# Mutations in an antibody Fv against dihydrofolate reductase

The target is dihydrofolate reductase from a Betaproteobacteria bacterium.

Target sequence: MTAASVVLVAALARNRVIGLNNDMPWHLPEDLRHFRQITSGHKVVMGRKTFEAILQALGKPLPQRENVVLTRAEGFHHPGCSVVHSLSQALQPSSSHPGPVLVIGGGEIYAQCLPLADALWLTEIDAEFTGDAWFPAFDPAQWQETSRQAHRSASNDLPYAFVEYRRKAGGAS

Starting Fv, numbered sequentially along each chain: VH: QVQLQESGPGLVAPSQSLSITCTVSGFSLTSYGVNWVRQPPGKGLEWLGMIESDGDKYYNSALKSRLSISKDNSKSQVFLKMNSLHTDDTARYYCARDAFTYLDYWGQGTTVTVSS VL: DIVLTQSPASLSASVGETVTITCRASGNVGIELAWYQQKQGKSPQLLVYYASKLADGVPSRFSGSGSGTQYSLKINSLQPDDFGSYYCQHGPSSLTFGGGTKLEIK

The predicted pose of the binder on its target:
């Protein structure tokens, strides 16, 4: 088994909602801390809308990560990120940030990268939410759950789990 | 189930404008972009342009001065307008769902004939 | 812009044969190469994306391969339903199509 080279990182509701009006419809500070912990030191790949949302929320790119924005927009530039216009370049391993390339959204970027992903690092929130953005459906016949850590939020008792999936062996490369 | 359907005028005179509507179902225009592609009779496929989920637009550079793409998310409709028609614009016009590097679902197409 | 050159422009083959259609890119396109099938009188349908991945519902007798500037679509054991036109395509910056290959029954 080769090490995972492309990983999708997402928090999603039971009905696969990941967002509403460019924001998360839940309050889950435990997941924000988890996200920082598992993504720090990695190359992270995102769409332009997700990058702009991070800039609005933090005033800066994600610290301690190589920020890569995949976009069709040829004129988009920001000093805090690398901008690429091809999926091959976006998912290329980083020499300065070893380990898997982490895809952090949004929904279109997840959908584009899912066929190429080796693993999924998900926060599965055991509740349904109304939303306008979704994580792509993935075939359970192709994905094996390798870890599950169930929790309840200290702030609002929301049930959730940190879950890892790996793509099942049997696909030729 | 994802579907796209084009509706257009059929016959149009030269120098006039073409307007085609793509009506989509089974997905939201806030989640996926839509591309326009045409095919002249007996010939290959030519990309015209696209509108992204966020409303950003991109056009074939050779046709850009004559094209306008817009959408109405609430009606699930995408619109193509092409000005200053020539007989060379006679083609079957398709809309297709964007998957960034490729087009995963296509409409049936609508034929537009430009003839005096 | 990338230019895609398909060959052959047309091809005659019998049911049961194996055929290969090629697509040459004017520059490196990586995995960003797709193949479409268009049966006569119908709209195109996606066959292959990311150079080698089969679209849902596409029979395994179809396969895509290649990298860099040279790509191929192989159809093993041709069936009557496989006759029609085939197009390669590159994106996302500006979607470009190859000129097409017409596959006809011999």
């Amino acid at each position: 088994m080769t090490a995972a080279s492309v990983v999708l990182v997402a928090a999603l509701a039971r009905n696969r909602v990941i967002g509403l009006n460019n924001d998360m419809p839940w309050h889950l500070p435990e997941d924000l801390r988890h996200f920082r912990q598992i993504t720090s030191g990695h190359k992270v790949v995102m769409g332009r809308k997700t990058f702009e949302a991070i800039l609005q929320a933090l005033g800066k790119p994600l610290p301690q990560r190589e920020n890569v924005v995949l976009t069709r927009a040829e004129g988009f530039h920001h000093p805090g990120c690398s901008v690429v216009h091809s999926l091959s370049q976006a998912l290329q391993p980083s020499s300065s940030h070893p380990g898997p390339v982490l895809v952090i959204g949004g929904g279109e970027i997840y959908a584009q990268c899912l066929p190429l992903a080796d693993a999924l690092w998900l926060t599965e929130i055991d509740a349904e939410f109304t939303g306008d953005a979704w994580f792509p459906a993935f075939d359970p016949a192709q994905w094996q759950e390798t870890s599950r850590q169930a929790h309840r939020s200290a702030s609002n008792d929301l049930p959730y789990a940190f879950v890892e999936y790996r793509r099942k062996a049997g696909g030729a490369s | 189930q994802v579907q796209l359907q084009e509706s257009g005028p059929g016959l149009v005179a030269p120098s006039q404008s073409l307007s085609i509507t793509c009506t989509v179902s089974g997905f939201s225009l806030t989640s996926y972009g839509v591309n326009w592609v045409r095919q002249p009779p007996g010939k290959g496929l030519e990309w015209l342009g696209m509108i992204e989920s966020d409303g950003d637009k991109y056009y074939n550079s050779a046709l850009k001065s004559r094209l306008s793409i817009s959408k109405d998310n609430s009606k699930s409709q995408v619109f193509l307008k092409m000005n200053s028609l020539h007989t060379d614009d006679t083609a079957r016009y398709y809309c297709a769902r964007d998957a960034f590097t490729y087009l995963d679902y296509w409409g049936q197409g609508t034929t537009v004939t430009v003839s005096s | 812009d990338i230019v895609l050159t398909q060959s052959p422009a047309s091809l005659s083959a019998s049911v049961g044969e194996t055929v290969t259609i090629t697509c040459r890119a004017s520059g490196n396109v990586g995995i960003e190469l797709a193949w479409y099938q268009q049966k006569q009188g119908k709209s195109p349908q996606l066959l292959v994306y990311y150079a080698s991945k089969l679209a849902d519902g596409v029979p395994s007798r179809f396969s895509g391969s290649g990298s860099g500037t040279q790509y191929s679509l192989k159809i093993n054991s041709l069936q009557p339903d496989d006759f029609g036109s085939y197009y390669c395509q590159h994106g996302p910056s500006s979607l470009t199509f190859g000129g097409g290959t017409k596959l006809e029954i011999k």

All structures and outcomes here are computed predictions, and none comes from an assay.

## Light-chain I31N

The predicted verdict on light-chain I31N is greatly reduced binding. I31 rests against target L116 and hydrogen bonds through its backbone to target S88, whereas asparagine keeps no stable contact. Light-chain Y50 also loses its packing against target P115, and new heavy-chain contacts with target D132 and A111 do not compensate. A polar amide probably suits this hydrophobic patch poorly.

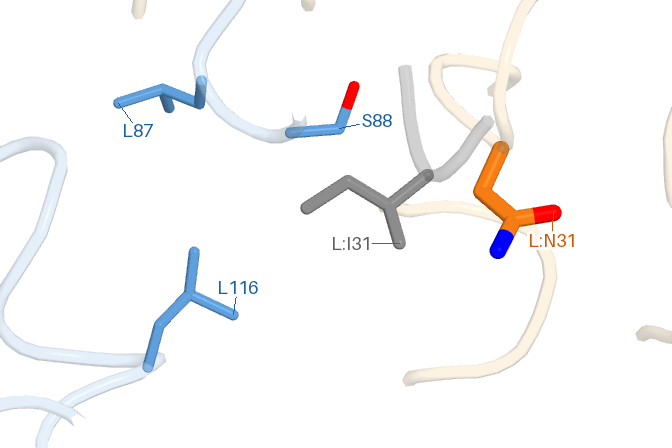
Light-chain I31N near target L87, S88 and L116, with the old side chain gray, the new one orange and target residues blue. The close-ups each come from a single predicted structure, whose polar contacts are dashed; the text goes by what most predictions agree on, which may be fewer bonds.

## Heavy-chain M50K and F100D, light-chain E32S

This variant, set against the baseline, is predicted to be a much weaker binder. In the baseline, heavy-chain M50 touches target R72, and F100 lies against target L70, T71, R72 and Q112. Light-chain E32 contacts target S86 and hydrogen bonds to the backbone of L87. The variant cannot be placed reliably on the target, so its contacts are unknown, and no single mutation can be blamed.

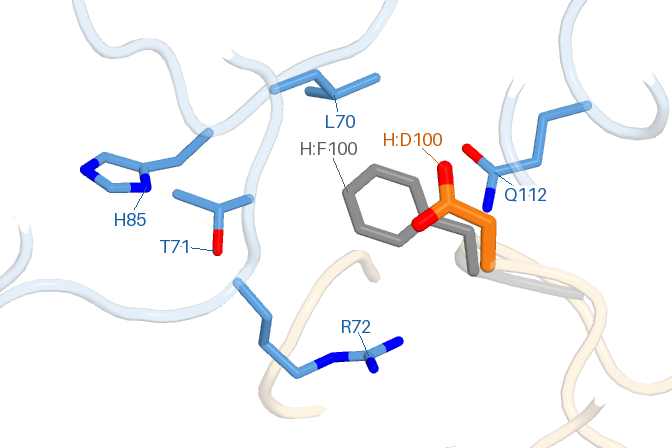
Heavy-chain F100D, overlaid on the baseline pose, with target L70, T71, R72, H85 and Q112.

## Heavy-chain A99S and F100E, light-chain I31V

Together, these mutations seem to hurt predicted binding severely, and no dependable binding geometry emerges. Heavy-chain A99 only grazes target Q112 in the baseline, and light-chain I31V preserves hydrophobic character. The exchange of a well-packed ring for a carboxylate in F100E is the likeliest cause, though this variant does not isolate it.

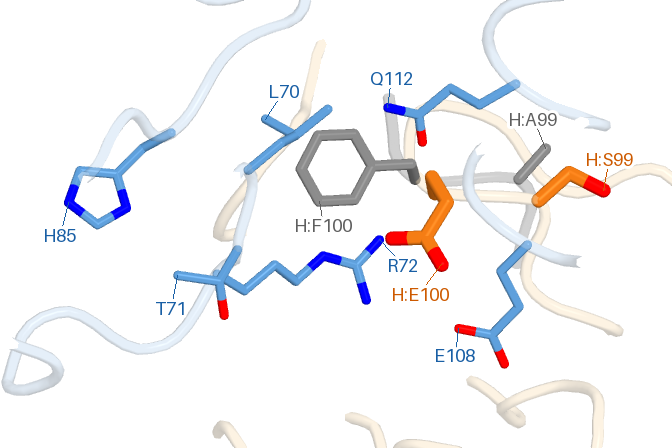
Heavy-chain F100E and A99S with target L70, T71, R72, H85, E108 and Q112.

## Heavy-chain A99L, light-chain E32D and S93A

Here A99L, E32D and S93A are examined together. Predicted binding is essentially unaffected. Heavy-chain L99 grazes target Q112 as alanine does. The shorter light-chain D32 loses the hydrogen bond to target L87, and light-chain residue 93 trades marginal contact with target E74 and H85 for marginal contact with R72. The mutations are not kept.

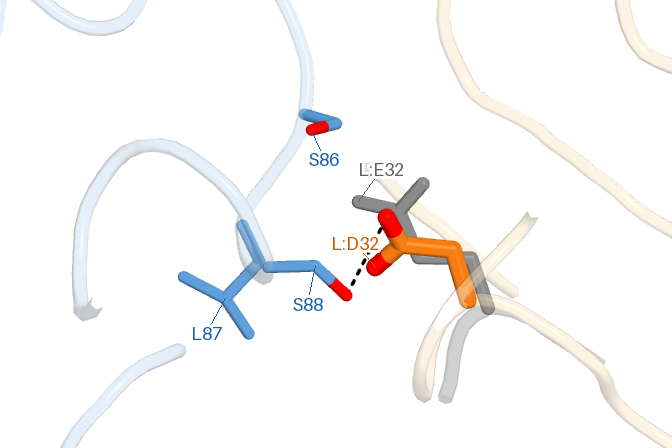
Light-chain E32D with target S86, L87 and S88.

## Heavy-chain F100E

With heavy-chain F100E alone, the modelled complex seems far more loosely bound. The Fv no longer has a reliable position on the target, so this mutation could by itself account for the earlier result with A99S and I31V. The site around target L70, T71 and R72 probably favors a broad nonpolar ring over a charge that must shed water to fit.

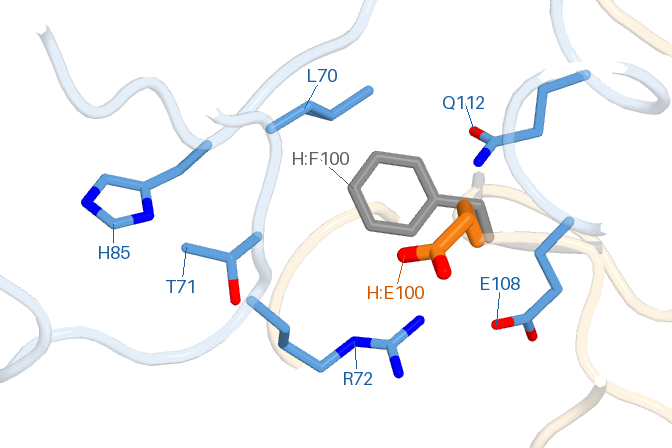
Heavy-chain F100E with target L70, T71, R72, H85, E108 and Q112.

## Heavy-chain S31K and E52Q, light-chain I31W

For this combination, the predicted call is sharply reduced binding. Heavy-chain S31 is at the fringe of the interface, and lysine gains a hydrogen bond to the backbone of target D132. E52Q reduces a salt bridge with target R72 to a hydrogen bond and packing. The bulky light-chain W31 lies against target S88 and L91 and lacks isoleucine's contact with L116. Either loss could contribute.

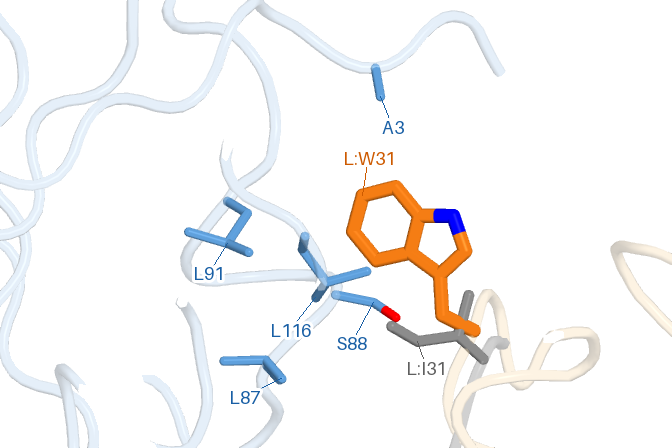
Light-chain I31W with target L87, S88, L91 and L116.

## Heavy-chain S53N and F100Q, light-chain E32D

The computed verdict on these mutations is much weaker binding. Heavy-chain N53 preserves serine's hydrogen bond to target E108, while light-chain D32 only brushes target S86 and L87. Heavy-chain Q100 keeps its backbone hydrogen bond to target R72 and lies against E108 and Q112, but gives up the packing with L70, T71 and R72. Loss of the ring is again a plausible cause.

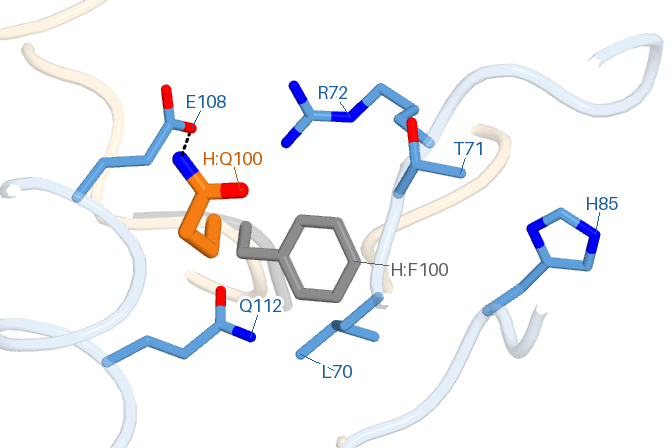
Heavy-chain F100Q with target L70, T71, R72, H85, E108 and Q112.

## Light-chain P92D

The light-chain P92D variant, compared with the baseline, is expected to be a far weaker binder. Both residues make the same backbone hydrogen bond to target R72, so the contacts do not explain the result.

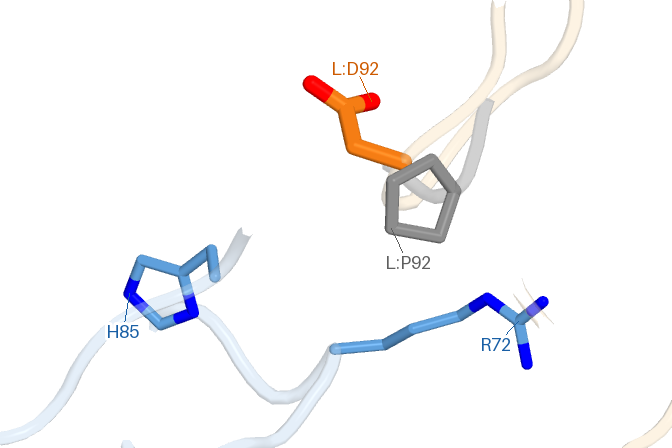
Light-chain P92D with target R72 and H85.

## Light-chain S52K

Light-chain S52K seems not to matter for predicted binding. Neither serine nor lysine at this CDR-L2 position makes lasting contact with the target, which probably explains why the added charge is tolerated. The baseline stays as it is.

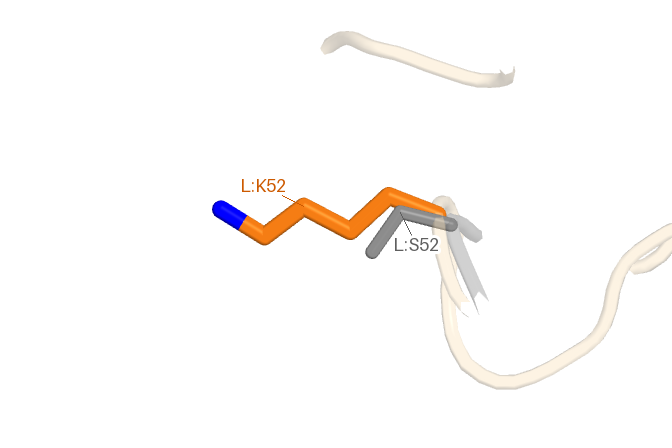
Light-chain S52K, with no target residue close enough to draw.

## Heavy-chain D54Y

Here heavy-chain D54Y, in CDR-H2, is examined. Modelled binding is about the same. Tyrosine keeps the packing against target K49 but loses the salt bridge with R48. That bridge may be dispensable because heavy-chain D56 also pairs with target R48. The mutation is not carried forward.

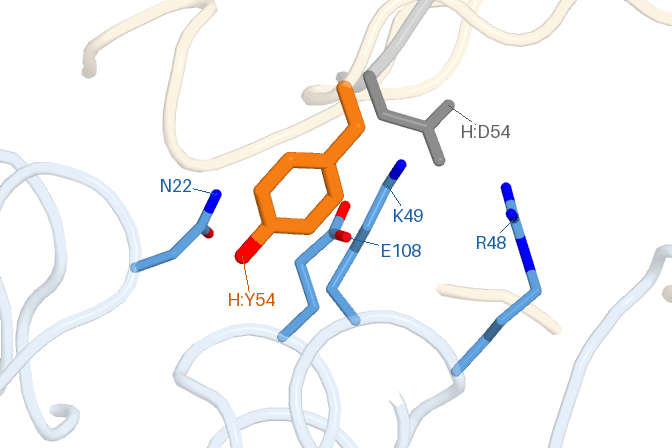
Heavy-chain D54Y with target N22, R48, K49 and E108.

## Heavy-chain F100S

With heavy-chain F100S, the predicted complex seems more loosely bound. Serine retains the backbone hydrogen bond to target R72 and adds a hydrogen bond to Q112, but loses the packing with L70, T71 and R72. The penalty is smaller than for F100E, suggesting that removing the ring has one cost and introducing an acid adds another.

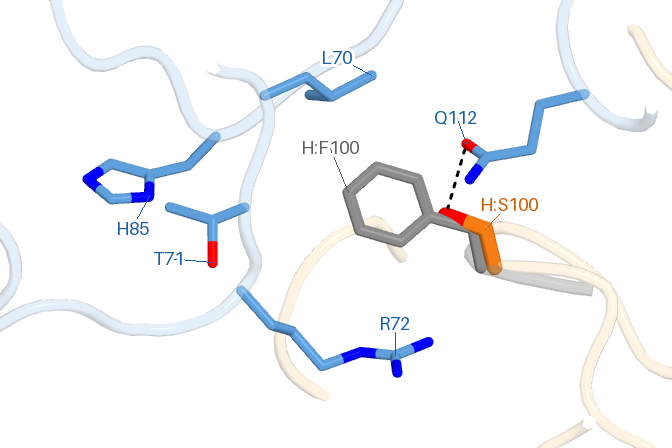
Heavy-chain F100S with target L70, T71, R72, H85 and Q112.

## Light-chain E32R

The prediction for light-chain E32R is a large loss of binding. Glutamate hydrogen bonds to the backbone of target L87, whereas the arginine variant has no trustworthy placement. This stretch of the target probably prefers a hydrogen-bond acceptor to a long, positively charged donor.

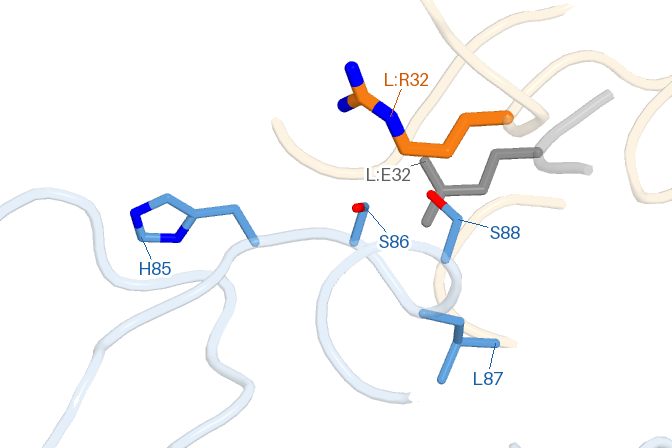
Light-chain E32R with target H85, S86, L87 and S88.

## Heavy-chain Y58K and F100D, light-chain K53L

The predicted verdict on this set is strongly reduced binding. Besides the F100 ring, it replaces heavy-chain Y58, which covers target R72 and A73, and light-chain K53, which leans on target P115. The resulting complex is too uncertain to assign contacts. The outcome matches the other variants with an acid at heavy-chain position 100, although all three mutations may contribute.

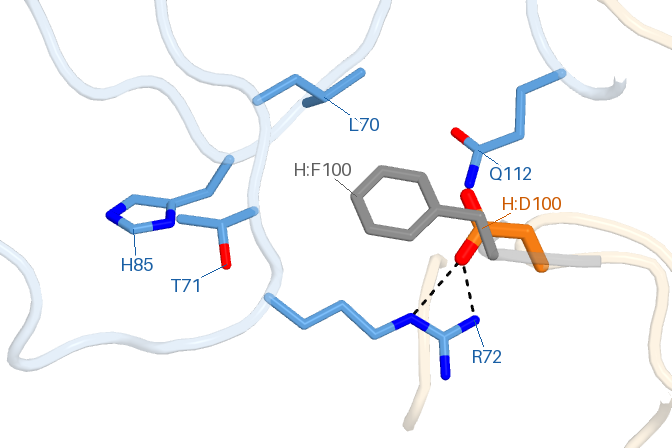
Heavy-chain F100D with target L70, T71, R72, H85 and Q112.

## Heavy-chain Y58D, light-chain E32H and P92S

This variant, set against the baseline, is computed to be a much weaker binder. It alters two partners of target R72, heavy-chain Y58 and light-chain P92, and removes the acid facing target L87. No reliable arrangement of the complex is found, and the individual effects cannot be separated.

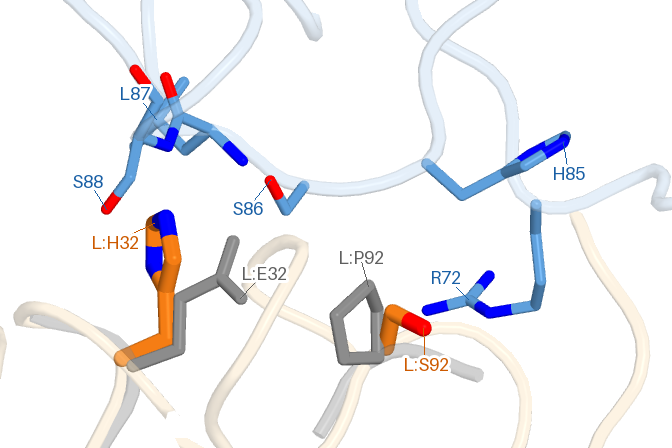
Light-chain E32H and P92S, overlaid on the baseline pose, with target R72, H85, S86, L87 and S88.

## Heavy-chain T101S, light-chain E32D and P92S

Together, these mutations seem to help predicted binding. Light-chain D32 exchanges glutamate's hydrogen bond to target L87 for bonds to the backbone and side chain of S88. Light-chain S92 loses the backbone hydrogen bond to target R72 and only skims R72, H85 and S86. Heavy-chain residue 101 has no stable contact before or after. Elsewhere, heavy-chain F100 gains packing with target H85, and light-chain I31 with target S88.

The shorter acid may allow a closer fit to this segment, but it makes only marginal contact in earlier variants, so the credit belongs to the combination. All three mutations enter the new baseline.

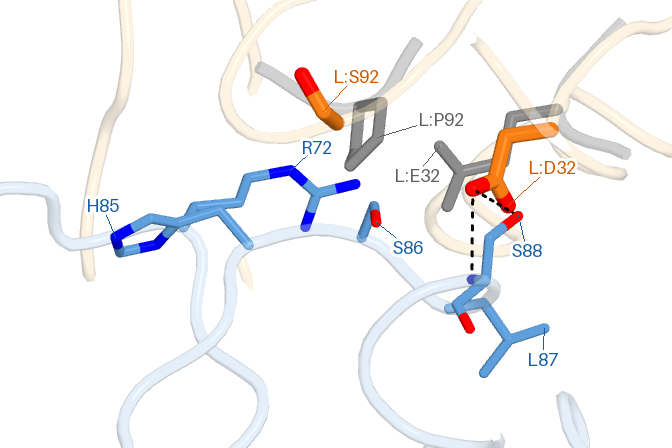
Light-chain E32D and P92S with target R72, H85, S86, L87 and S88.

## Light-chain S93A

Here light-chain S93A is examined on the new baseline. Predicted binding is enhanced by it. In this baseline, S93 touches target R72 and E74, hydrogen bonding to E74 and to the backbone of R72. Alanine gives up those bonds, stays against R72 and forms a backbone-to-backbone hydrogen bond with target H85. Light-chain V29 and K53 gain hydrogen bonds to target S88 and P115, respectively, and light-chain S92 settles against target S86.

Removing the hydroxyl may let CDR-L3 sit better along the target. The benefit may depend on context, since S93A also appears in the neutral variant with A99L and E32D. The mutation is kept.

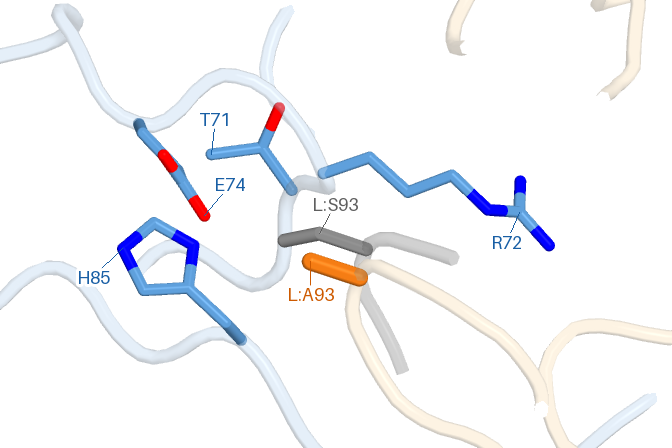
Light-chain S93A with target T71, R72, E74 and H85.

## The resulting design

The best design carries heavy-chain T101S and light-chain E32D, P92S and S93A. It is predicted to bind better than the starting Fv, and its interface is modelled with confidence.

Final sequence: VH: QVQLQESGPGLVAPSQSLSITCTVSGFSLTSYGVNWVRQPPGKGLEWLGMIESDGDKYYNSALKSRLSISKDNSKSQVFLKMNSLHTDDTARYYCARDAFSYLDYWGQGTTVTVSS VL: DIVLTQSPASLSASVGETVTITCRASGNVGIDLAWYQQKQGKSPQLLVYYASKLADGVPSRFSGSGSGTQYSLKINSLQPDDFGSYYCQHGSASLTFGGGTKLEIK

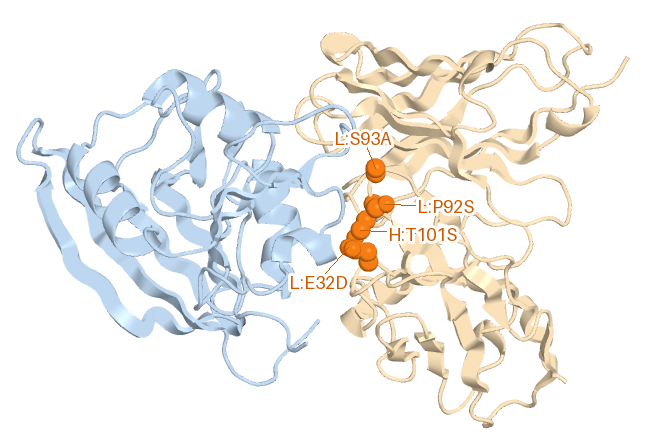
The whole final complex, with the target pale blue, the binder pale orange and side chains that differ from the start as orange spheres.

## What the predictions favor

On the heavy chain, the predictions favor keeping the aromatic F100 of CDR-H3 against target L70, T71, R72, H85 and Q112. Target R72 is also held by the acids E52 and D98 and by packing from M50 and Y58, though none of these four is tested alone. Heavy-chain D54 can become tyrosine while D56 remains to pair with target R48.

On the light chain, they favor hydrophobic I31 beside target L116, next to the patch covered by light-chain Y49 and Y50, and an acid at position 32 to accept hydrogen bonds from target L87 or S88. The preferred arrangement combines D32 with the small, uncharged S92 and A93, alongside heavy-chain S101.

The predictions argue against polar and especially acidic replacements for heavy-chain F100 and, on the light chain, against asparagine at 31, arginine at 32 and aspartate at 92.